Antibody mutations at the interface with a DUF1874 protein

Target, a DUF1874 domain-containing protein from Bacilli: MEVALLNSLVLTSPGCYKADKITIQEVHDVLRCYGWRYKSFIGHRSTALFMQALLGIRVDHNRKIFRHMRYQKAICFKLYDRFPEWKVLTERDLANANYQFYLLTRLD

Starting antibody Fv, numbered sequentially along each chain (H: marks heavy, L: marks light, and unprefixed residues are the target's): VH: EVQLLESGGGLVQPGGSLRLTCATSGFTFSLYWMSWVRQAPGKGLEWVSSYSANGKYTYYADSVKGRFTISRDNSKSTLSLHMNSLRAEDSALYFCAKSVGGLSEEPYTMSWGQGTLVTVSS VL: DIQMTQSPSTLSASVGDRVTITCRASQSINDYLAWYQQKPGKAPKLLIYTADKLESGVPSRFSGSGSGTEFTLTISSLQPDDFATYYCQHTLTSFGTFGQGTKVEIK

Computed backbone of the complex, before any changes:
Amino acid sequence: MEVALLNSLVLTSPGCYKADKITIQEVHDVLRCYGWRYKSFIGHRSTALFMQALLGIRVDHNRKIFRHMRYQKAICFKLYDRFPEWKVLTERDLANANYQFYLLTRLD
Amino acid sequence: EVQLLESGGGLVQPGGSLRLTCATSGFTFSLYWMSWVRQAPGKGLEWVSSYSANGKYTYYADSVKGRFTISRDNSKSTLSLHMNSLRAEDSALYFCAKSVGGLSEEPYTMSWGQGTLVTVSS
Amino acid sequence: DIQMTQSPSTLSASVGDRVTITCRASQSINDYLAWYQQKPGKAPKLLIYTADKLESGVPSRFSGSGSGTEFTLTISSLQPDDFATYYCQHTLTSFGTFGQGTKVEIK
Repeated sequence: MEVALLNSLVLTSPGCYKADKITIQEVHDVLRCYGWRYKSFIGHRSTALFMQALLGIRVDHNRKIFRHMRYQKAICFKLYDRFPEWKVLTERDLANANYQFYLLTRLD
Repeated sequence: EVQLLESGGGLVQPGGSLRLTCATSGFTFSLYWMSWVRQAPGKGLEWVSSYSANGKYTYYADSVKGRFTISRDNSKSTLSLHMNSLRAEDSALYFCAKSVGGLSEEPYTMSWGQGTLVTVSS
Repeated sequence: DIQMTQSPSTLSASVGDRVTITCRASQSINDYLAWYQQKPGKAPKLLIYTADKLESGVPSRFSGSGSGTEFTLTISSLQPDDFATYYCQHTLTSFGTFGQGTKVEIK
């Protein structure tokens, strides 16, 4: 079962979930535990690029629909900054980025 | 143009220490993960260590954990590798590389320096 | 960590031969695999990225295929310039590991 990469802490259906704030190291630990099997459901280019730069992993953007499976881990990336879609992102943008990672686990 | 220049290699006795430095230009250094990759004489390429883009996250190969420390200075666009408790098997050409996973779309590939030679010998 | 295993370690071939090199990942890496060519005393040169995409300026006799855990690099008609050592690397992460290398030698 693949780990999902999501924009923001989002529930796609009713159910029981556990949400935890996690660090970049903990993101890597989860991904390593799952054999680096992940799939991006990030819709925005800038969000995908920031997540890629912060984690050092390939993060694509797309319009795929995510269905959260039982016991599936989702790494939720909340980027509080807003950028025009085609902005050339800079060193200052990365250094000043305001973000939080969450681990969202569906329990049912 | 992307340029990476390694320095600080040399001859050292077993148990000794060295500091490697990589000077970079032609790209926005702080946007990219940076790596050290090594190659023993007549042997293959071995990933050694990586440091996150403008963050504090580091990764090490099992063979060097606890002995090597990667660092970066974004103000000088330089990457360093502090090597302690050196062993004969650490003898290699050490490459500095601009890694994948930067704040950039394409290409998702490494760019390489020409390397600096480390020889660990009695 | 993801381990990359190449075969064969050494391959003897003549100019004009079709050469195939294989690379296996210990875990799925999707299509995030690169192939490099290295000649003695030089830094590795990128040939193929994302398993099957040819880097700009690389001759069309080079091709890549595979996904998941099994990958191949093919040289359709070996040329004198192609005698070198070839490496695969997973590019799923910024700390991707390399295969042991395949030395292609003159028969």

All effects described here are computed from the interfaces of predicted structures, and none is measured.

Design 1. Due to H:p.Gly101Ser, the predicted interaction is essentially undisturbed. In CDR-H3, H:Gly101 only grazes Gln52, Ala53 and Gly56, and serine finds no lasting partner, while H:Leu103 loses contact with Leu49. A small polar side chain apparently adds little here. The starting antibody remains the parent sequence.

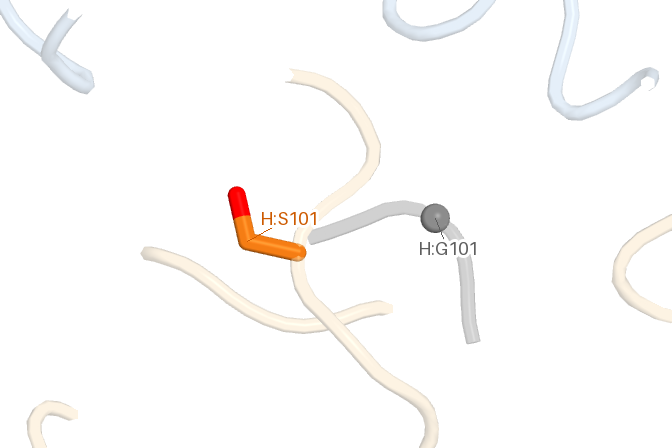
H:p.Gly101Ser, with the old binder overlaid on the new pose, the old side chain gray and the new orange; target residues, blue in close-ups, are too distant to draw. Here and below, any dashes link polar atoms that lie close in one sampled model; the description keeps to bonds found in a majority of the models.

Design 2. With H:p.Glu106Asp, the binder is expected to bind about as tightly. Neither acid holds a steady target contact from this CDR-H3 position, which probably explains why shortening it matters little. Elsewhere, H:Asn54 gains Leu54 and H:Tyr57 loses Gln25. The mutation is not kept.

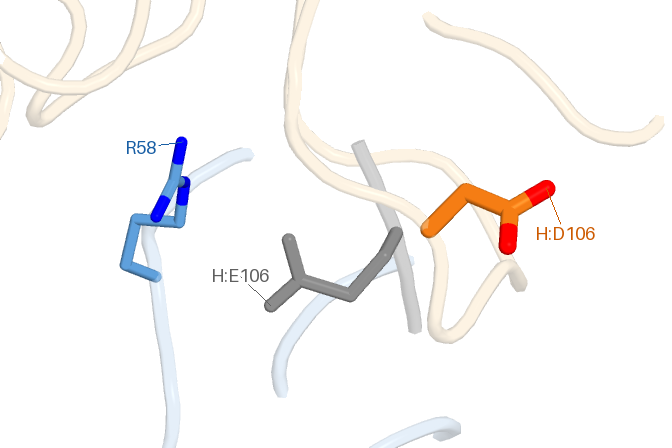
H:p.Glu106Asp, shown with Arg58.

Design 3. L:p.Phe95Ile leaves the antibody a weaker predicted binder. In CDR-L3, L:Phe95 rests against Trp36, whereas isoleucine makes no stable contact. Both are hydrophobic, so the reach and flat face of the ring seem to be what counts. Phenylalanine stays.

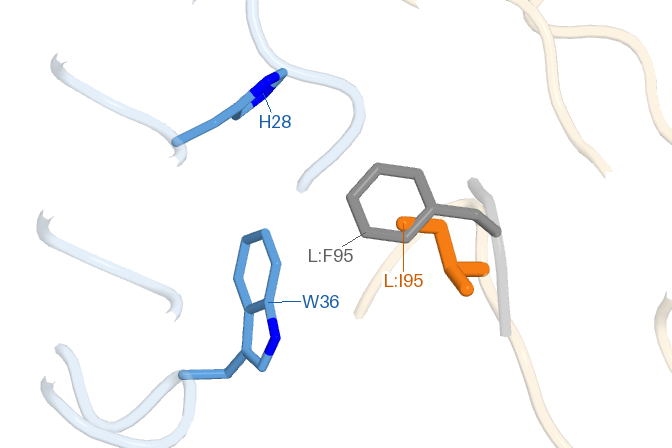
L:p.Phe95Ile, shown with His28 and Trp36.

Design 4. The predicted effect of H:p.Trp33Phe + L:p.Thr93Lys on binding is negative. In CDR-H1, phenylalanine still touches Leu55 and Gly56 but loses His28 and, lacking the indole NH, the hydrogen bond to the Ala53 backbone. In CDR-L3, lysine retains threonine's contacts with Trp36 and Ile57. H:Leu103 also loses Leu49. Either mutation could be responsible, and both are discarded.

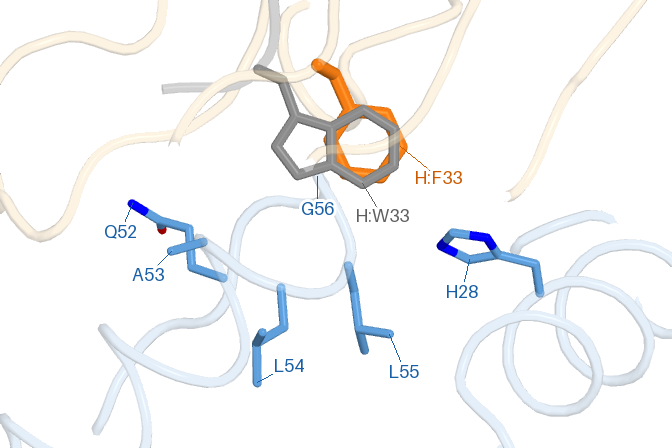
H:p.Trp33Phe, shown with His28, Ala53, Leu55 and Gly56.

Design 5. Due to L:p.Leu92Trp + L:p.Phe95Asp, the modelled interaction is undermined. In CDR-L3, L:Trp92 preserves leucine's packing against Tyr38 and its backbone bond with Arg58, adding hydrogen bonds to the Trp36 backbone and Tyr38. L:Asp95, however, loses Trp36. As in design 3, removing that ring is the likely cost, though the pair cannot be separated. Neither is retained.

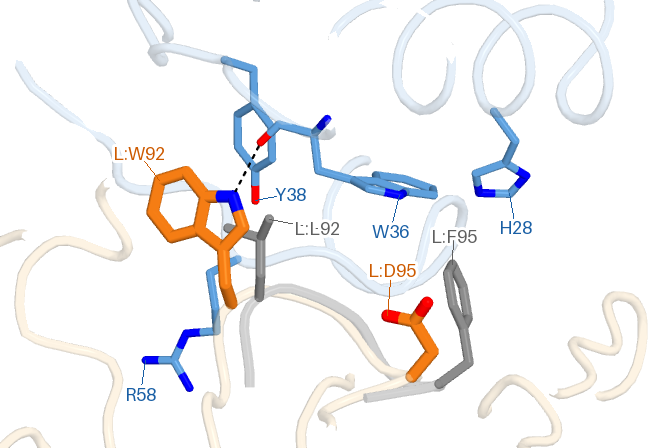
L:p.Leu92Trp + L:p.Phe95Asp, shown with His28, Trp36, Tyr38 and Arg58.

Design 6. With H:p.Leu31Ile + L:p.Leu92Met, the binder is expected to bind roughly as tightly. In CDR-H1, isoleucine keeps Glu91 but no longer reaches Leu94. L:Met92 keeps leucine's contacts and adds a hydrogen bond from its backbone to Tyr38. These conservative changes may each be minor or may cancel. The parent sequence stands.

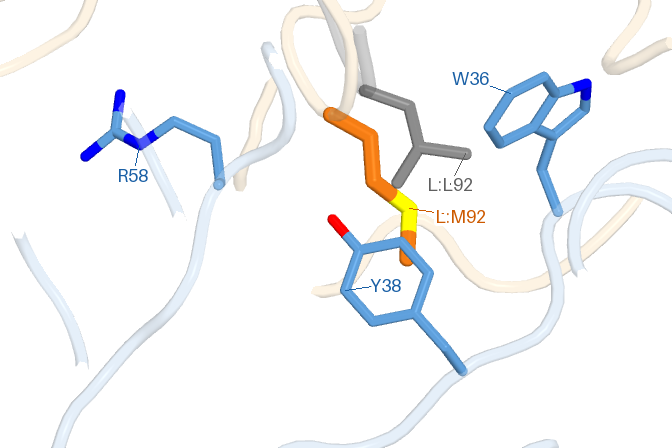
L:p.Leu92Met, shown with Trp36, Tyr38 and Arg58.

Design 7. H:p.Ser30Lys + H:p.Ser104Thr leaves the antibody an about equally good binder in the prediction. In CDR-H1, H:Ser30 touches and hydrogen-bonds to Glu91, but lysine makes no steady contact despite its complementary charge. In CDR-H3, H:Thr104 preserves the bond to Gln52, which uses the antibody's backbone. The Glu91 bond appears dispensable in this pairing, and both serines stay.

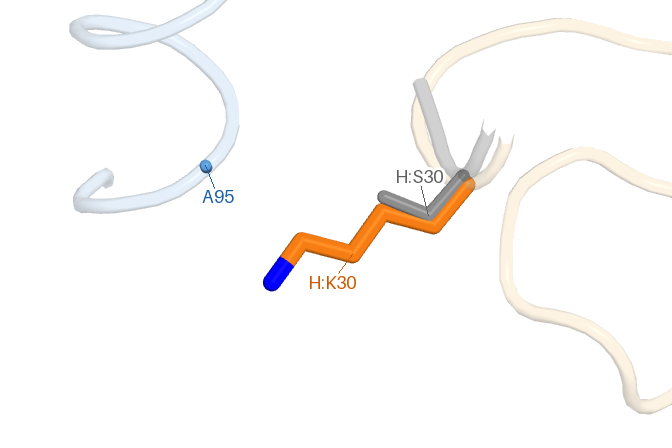
H:p.Ser30Lys, shown with Ala95, the old binder overlaid on the new pose.

Design 8. The computed effect of L:p.Ser94Thr on binding is neutral. This CDR-L3 residue keeps its backbone-to-backbone bond with Gly56 but loses serine's packing and second hydrogen bond there. H:Tyr59 gains a bond to Gln25, which may compensate. Serine remains.

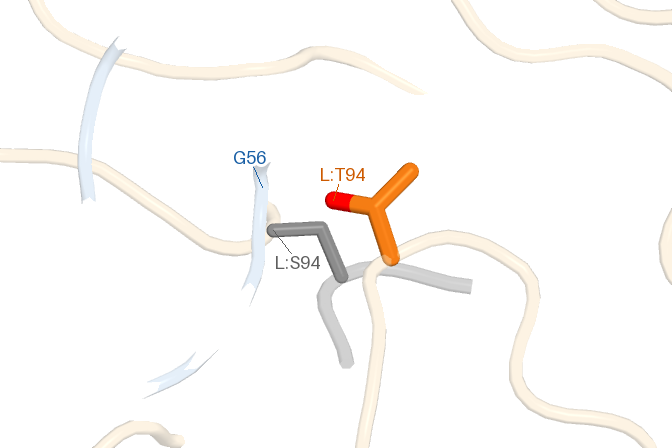
L:p.Ser94Thr, shown with Gly56.

Design 9. Due to H:p.Ala53Pro + H:p.Gly101Ile, the predicted interaction is reinforced. In CDR-H2, proline settles against Leu94, which alanine only brushed. H:Ile101 packs against Gln52, Gly56, Ile57 and Arg58, plausibly filling space that glycine and serine left open. H:Trp33 loses His28. The two share the credit and enter the new parent sequence together.

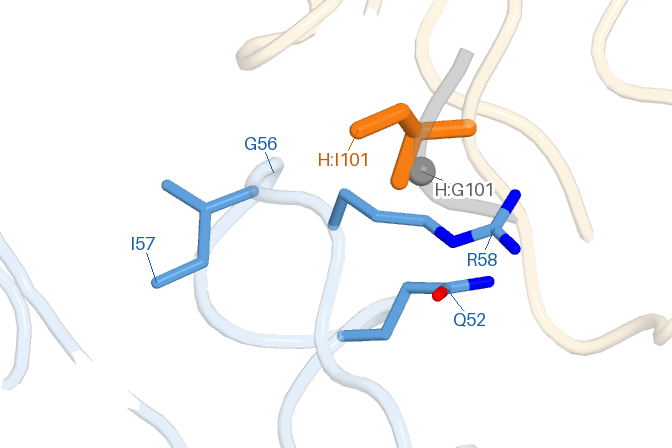
H:p.Gly101Ile, shown with Gln52, Gly56, Ile57 and Arg58.

Design 10. With L:p.Thr93Lys, the binder is expected to bind far less tightly. Threonine's contacts with Trp36 and Ile57 vanish, while framework residue L:Ile2 loses Trp36 and CDR-L1 residue L:Gln27 loses Gly35. A long, charged side chain seems ill suited to this hydrophobic patch. It may also have hurt design 4, although its contacts survived there. Threonine stays.

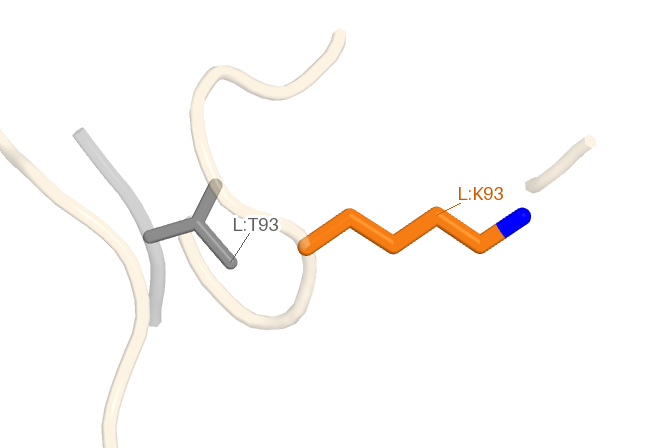
L:p.Thr93Lys, with the old binder overlaid on the new pose and no target residue near enough to draw.

Design 11. H:p.Leu103Met leaves the antibody a comparable predicted binder. Like leucine, methionine lies against Leu49, Phe50, Ala53 and Leu89, and it also reaches Leu94. This largely helical, nonpolar surface seems to accept either side chain, and the extra contact brings no clear gain. Leucine is retained.

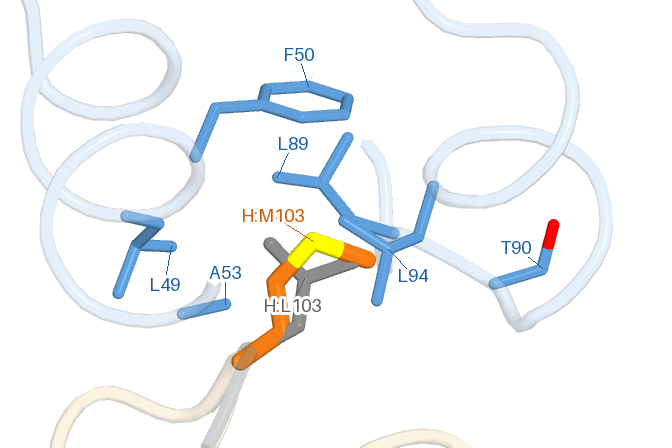
H:p.Leu103Met, shown with Leu49, Phe50, Ala53, Leu89 and Leu94.

Design 12. The predicted effect of L:p.Leu92Lys on binding is positive. Lysine keeps the Tyr38 packing and Arg58 backbone bond, adding hydrogen bonds to the Trp36 backbone and, through its own backbone, to Tyr38. A long nonpolar stem with a donor at its tip probably suits this site. Elsewhere, H:Tyr57 picks up His28 and H:Leu103 gains Leu94, while L:Ile2 and L:Gln27 lose Trp36 and Gly35, respectively. Lysine joins the parent sequence.

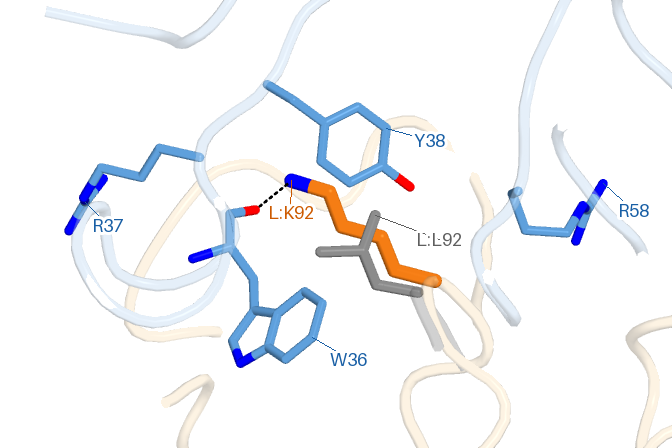
L:p.Leu92Lys, shown with Trp36, Arg37, Tyr38 and Arg58.

Design 13. Due to H:p.Glu105Asp + L:p.Phe95Trp, the modelled interaction is reinforced. In CDR-H3, the shorter acid keeps its salt bridge with Arg45 and contact with Leu49, though it no longer packs against the arginine. L:Trp95 extends phenylalanine's coverage from Trp36 to Gly56 and Ile57, while H:Tyr57 loses Gln25 and His28. The larger ring is a plausible source of the gain, but is not tested alone. Both mutations are carried forward.

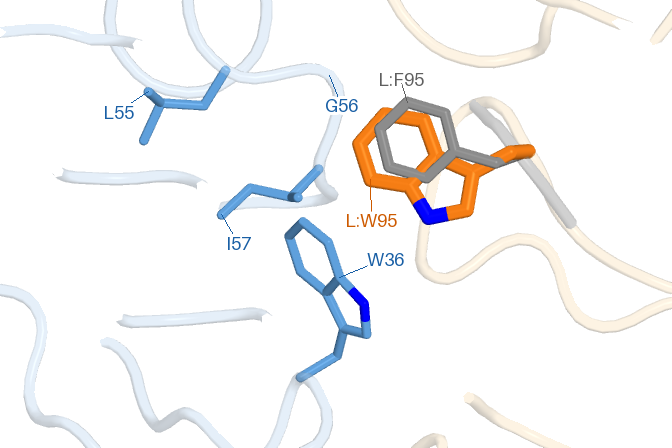
L:p.Phe95Trp, shown with Trp36, Leu55, Gly56 and Ile57.

Design 14. With H:p.Ile101Phe + L:p.Lys92Ser, the binder is expected to bind much less tightly. H:Phe101 touches the same residues as isoleucine, but H:Ser104 loses its bond to Gln52, perhaps because the ring crowds the loop. L:Ser92 keeps its own backbone's bonds to Tyr38 and Arg58 but loses the Tyr38 packing and the Trp36 bond. Either change could contribute, and both are dropped.

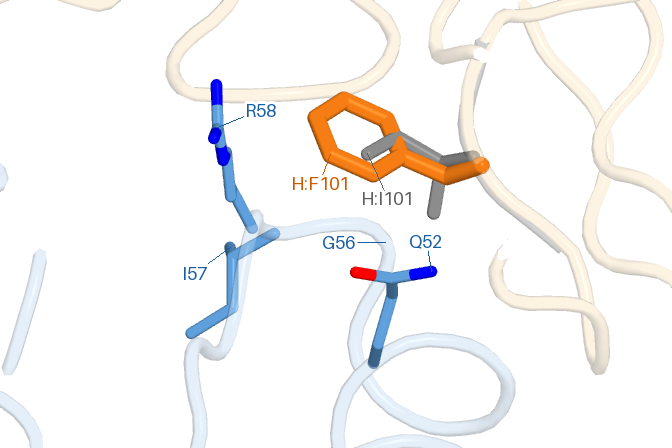
H:p.Ile101Phe, shown with Gln52, Gly56, Ile57 and Arg58.

Design 15. L:p.Lys92Leu leaves the antibody a weaker predicted binder. Leucine still touches Tyr38 and bonds with the Arg58 backbone, but the hydrogen bonds to Trp36 and Tyr38 disappear. This reversal of design 12 suggests that those bonds add something beyond packing. Lysine stays.

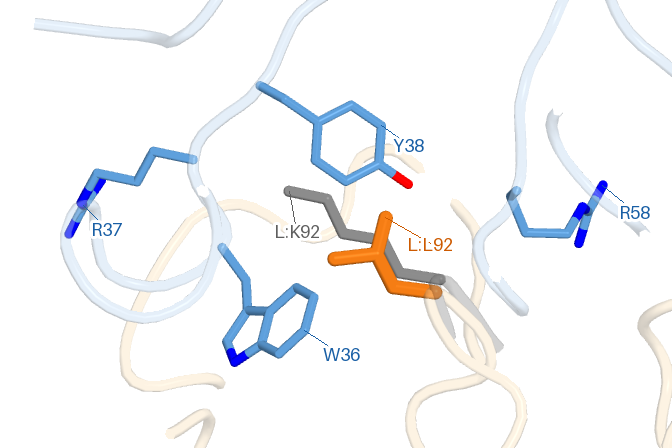
L:p.Lys92Leu, shown with Trp36, Arg37, Tyr38 and Arg58.

The best overall is design 13, which carries H:p.Ala53Pro + H:p.Gly101Ile + H:p.Glu105Asp + L:p.Leu92Lys + L:p.Phe95Trp. Its interface is confidently modelled, and it is predicted to bind far better than the starting antibody.

Final sequence: VH: EVQLLESGGGLVQPGGSLRLTCATSGFTFSLYWMSWVRQAPGKGLEWVSSYSPNGKYTYYADSVKGRFTISRDNSKSTLSLHMNSLRAEDSALYFCAKSVIGLSDEPYTMSWGQGTLVTVSS VL: DIQMTQSPSTLSASVGDRVTITCRASQSINDYLAWYQQKPGKAPKLLIYTADKLESGVPSRFSGSGSGTEFTLTISSLQPDDFATYYCQHTKTSWGTFGQGTKVEIK

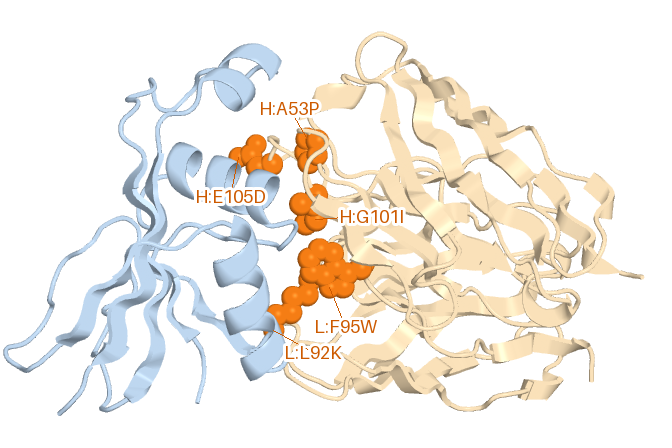
The final complex, with the target pale blue, the binder pale orange and side chains that differ from the start as orange spheres.

Against this target, the predictions favor close packing around Trp36 and the Gly56 to Arg58 loop. That means an aromatic ring such as L:Trp95, the compact L:Thr93, and L:Lys92, which can both lie against Tyr38 and bond to the Trp36 backbone. From the heavy chain, they favor the branched, nonpolar H:Ile101 on the same loop, together with H:Pro53 against Leu94.

The helical surface around Leu49 and Phe50 accepts leucine or methionine at H:103. The best model also retains an acid at H:105 facing Arg45, H:Trp33 bonded to Ala53, and backbone bonds from H:Gly102 and H:Ser104 to Gln52 and from L:Ser94 to Gly56.

The predictions argue against removing the ring at L:95, placing lysine at L:93 or returning L:92 to leucine. Phenylalanine at H:33 or H:101 and serine at L:92 are also suspect, although each is seen only alongside another mutation.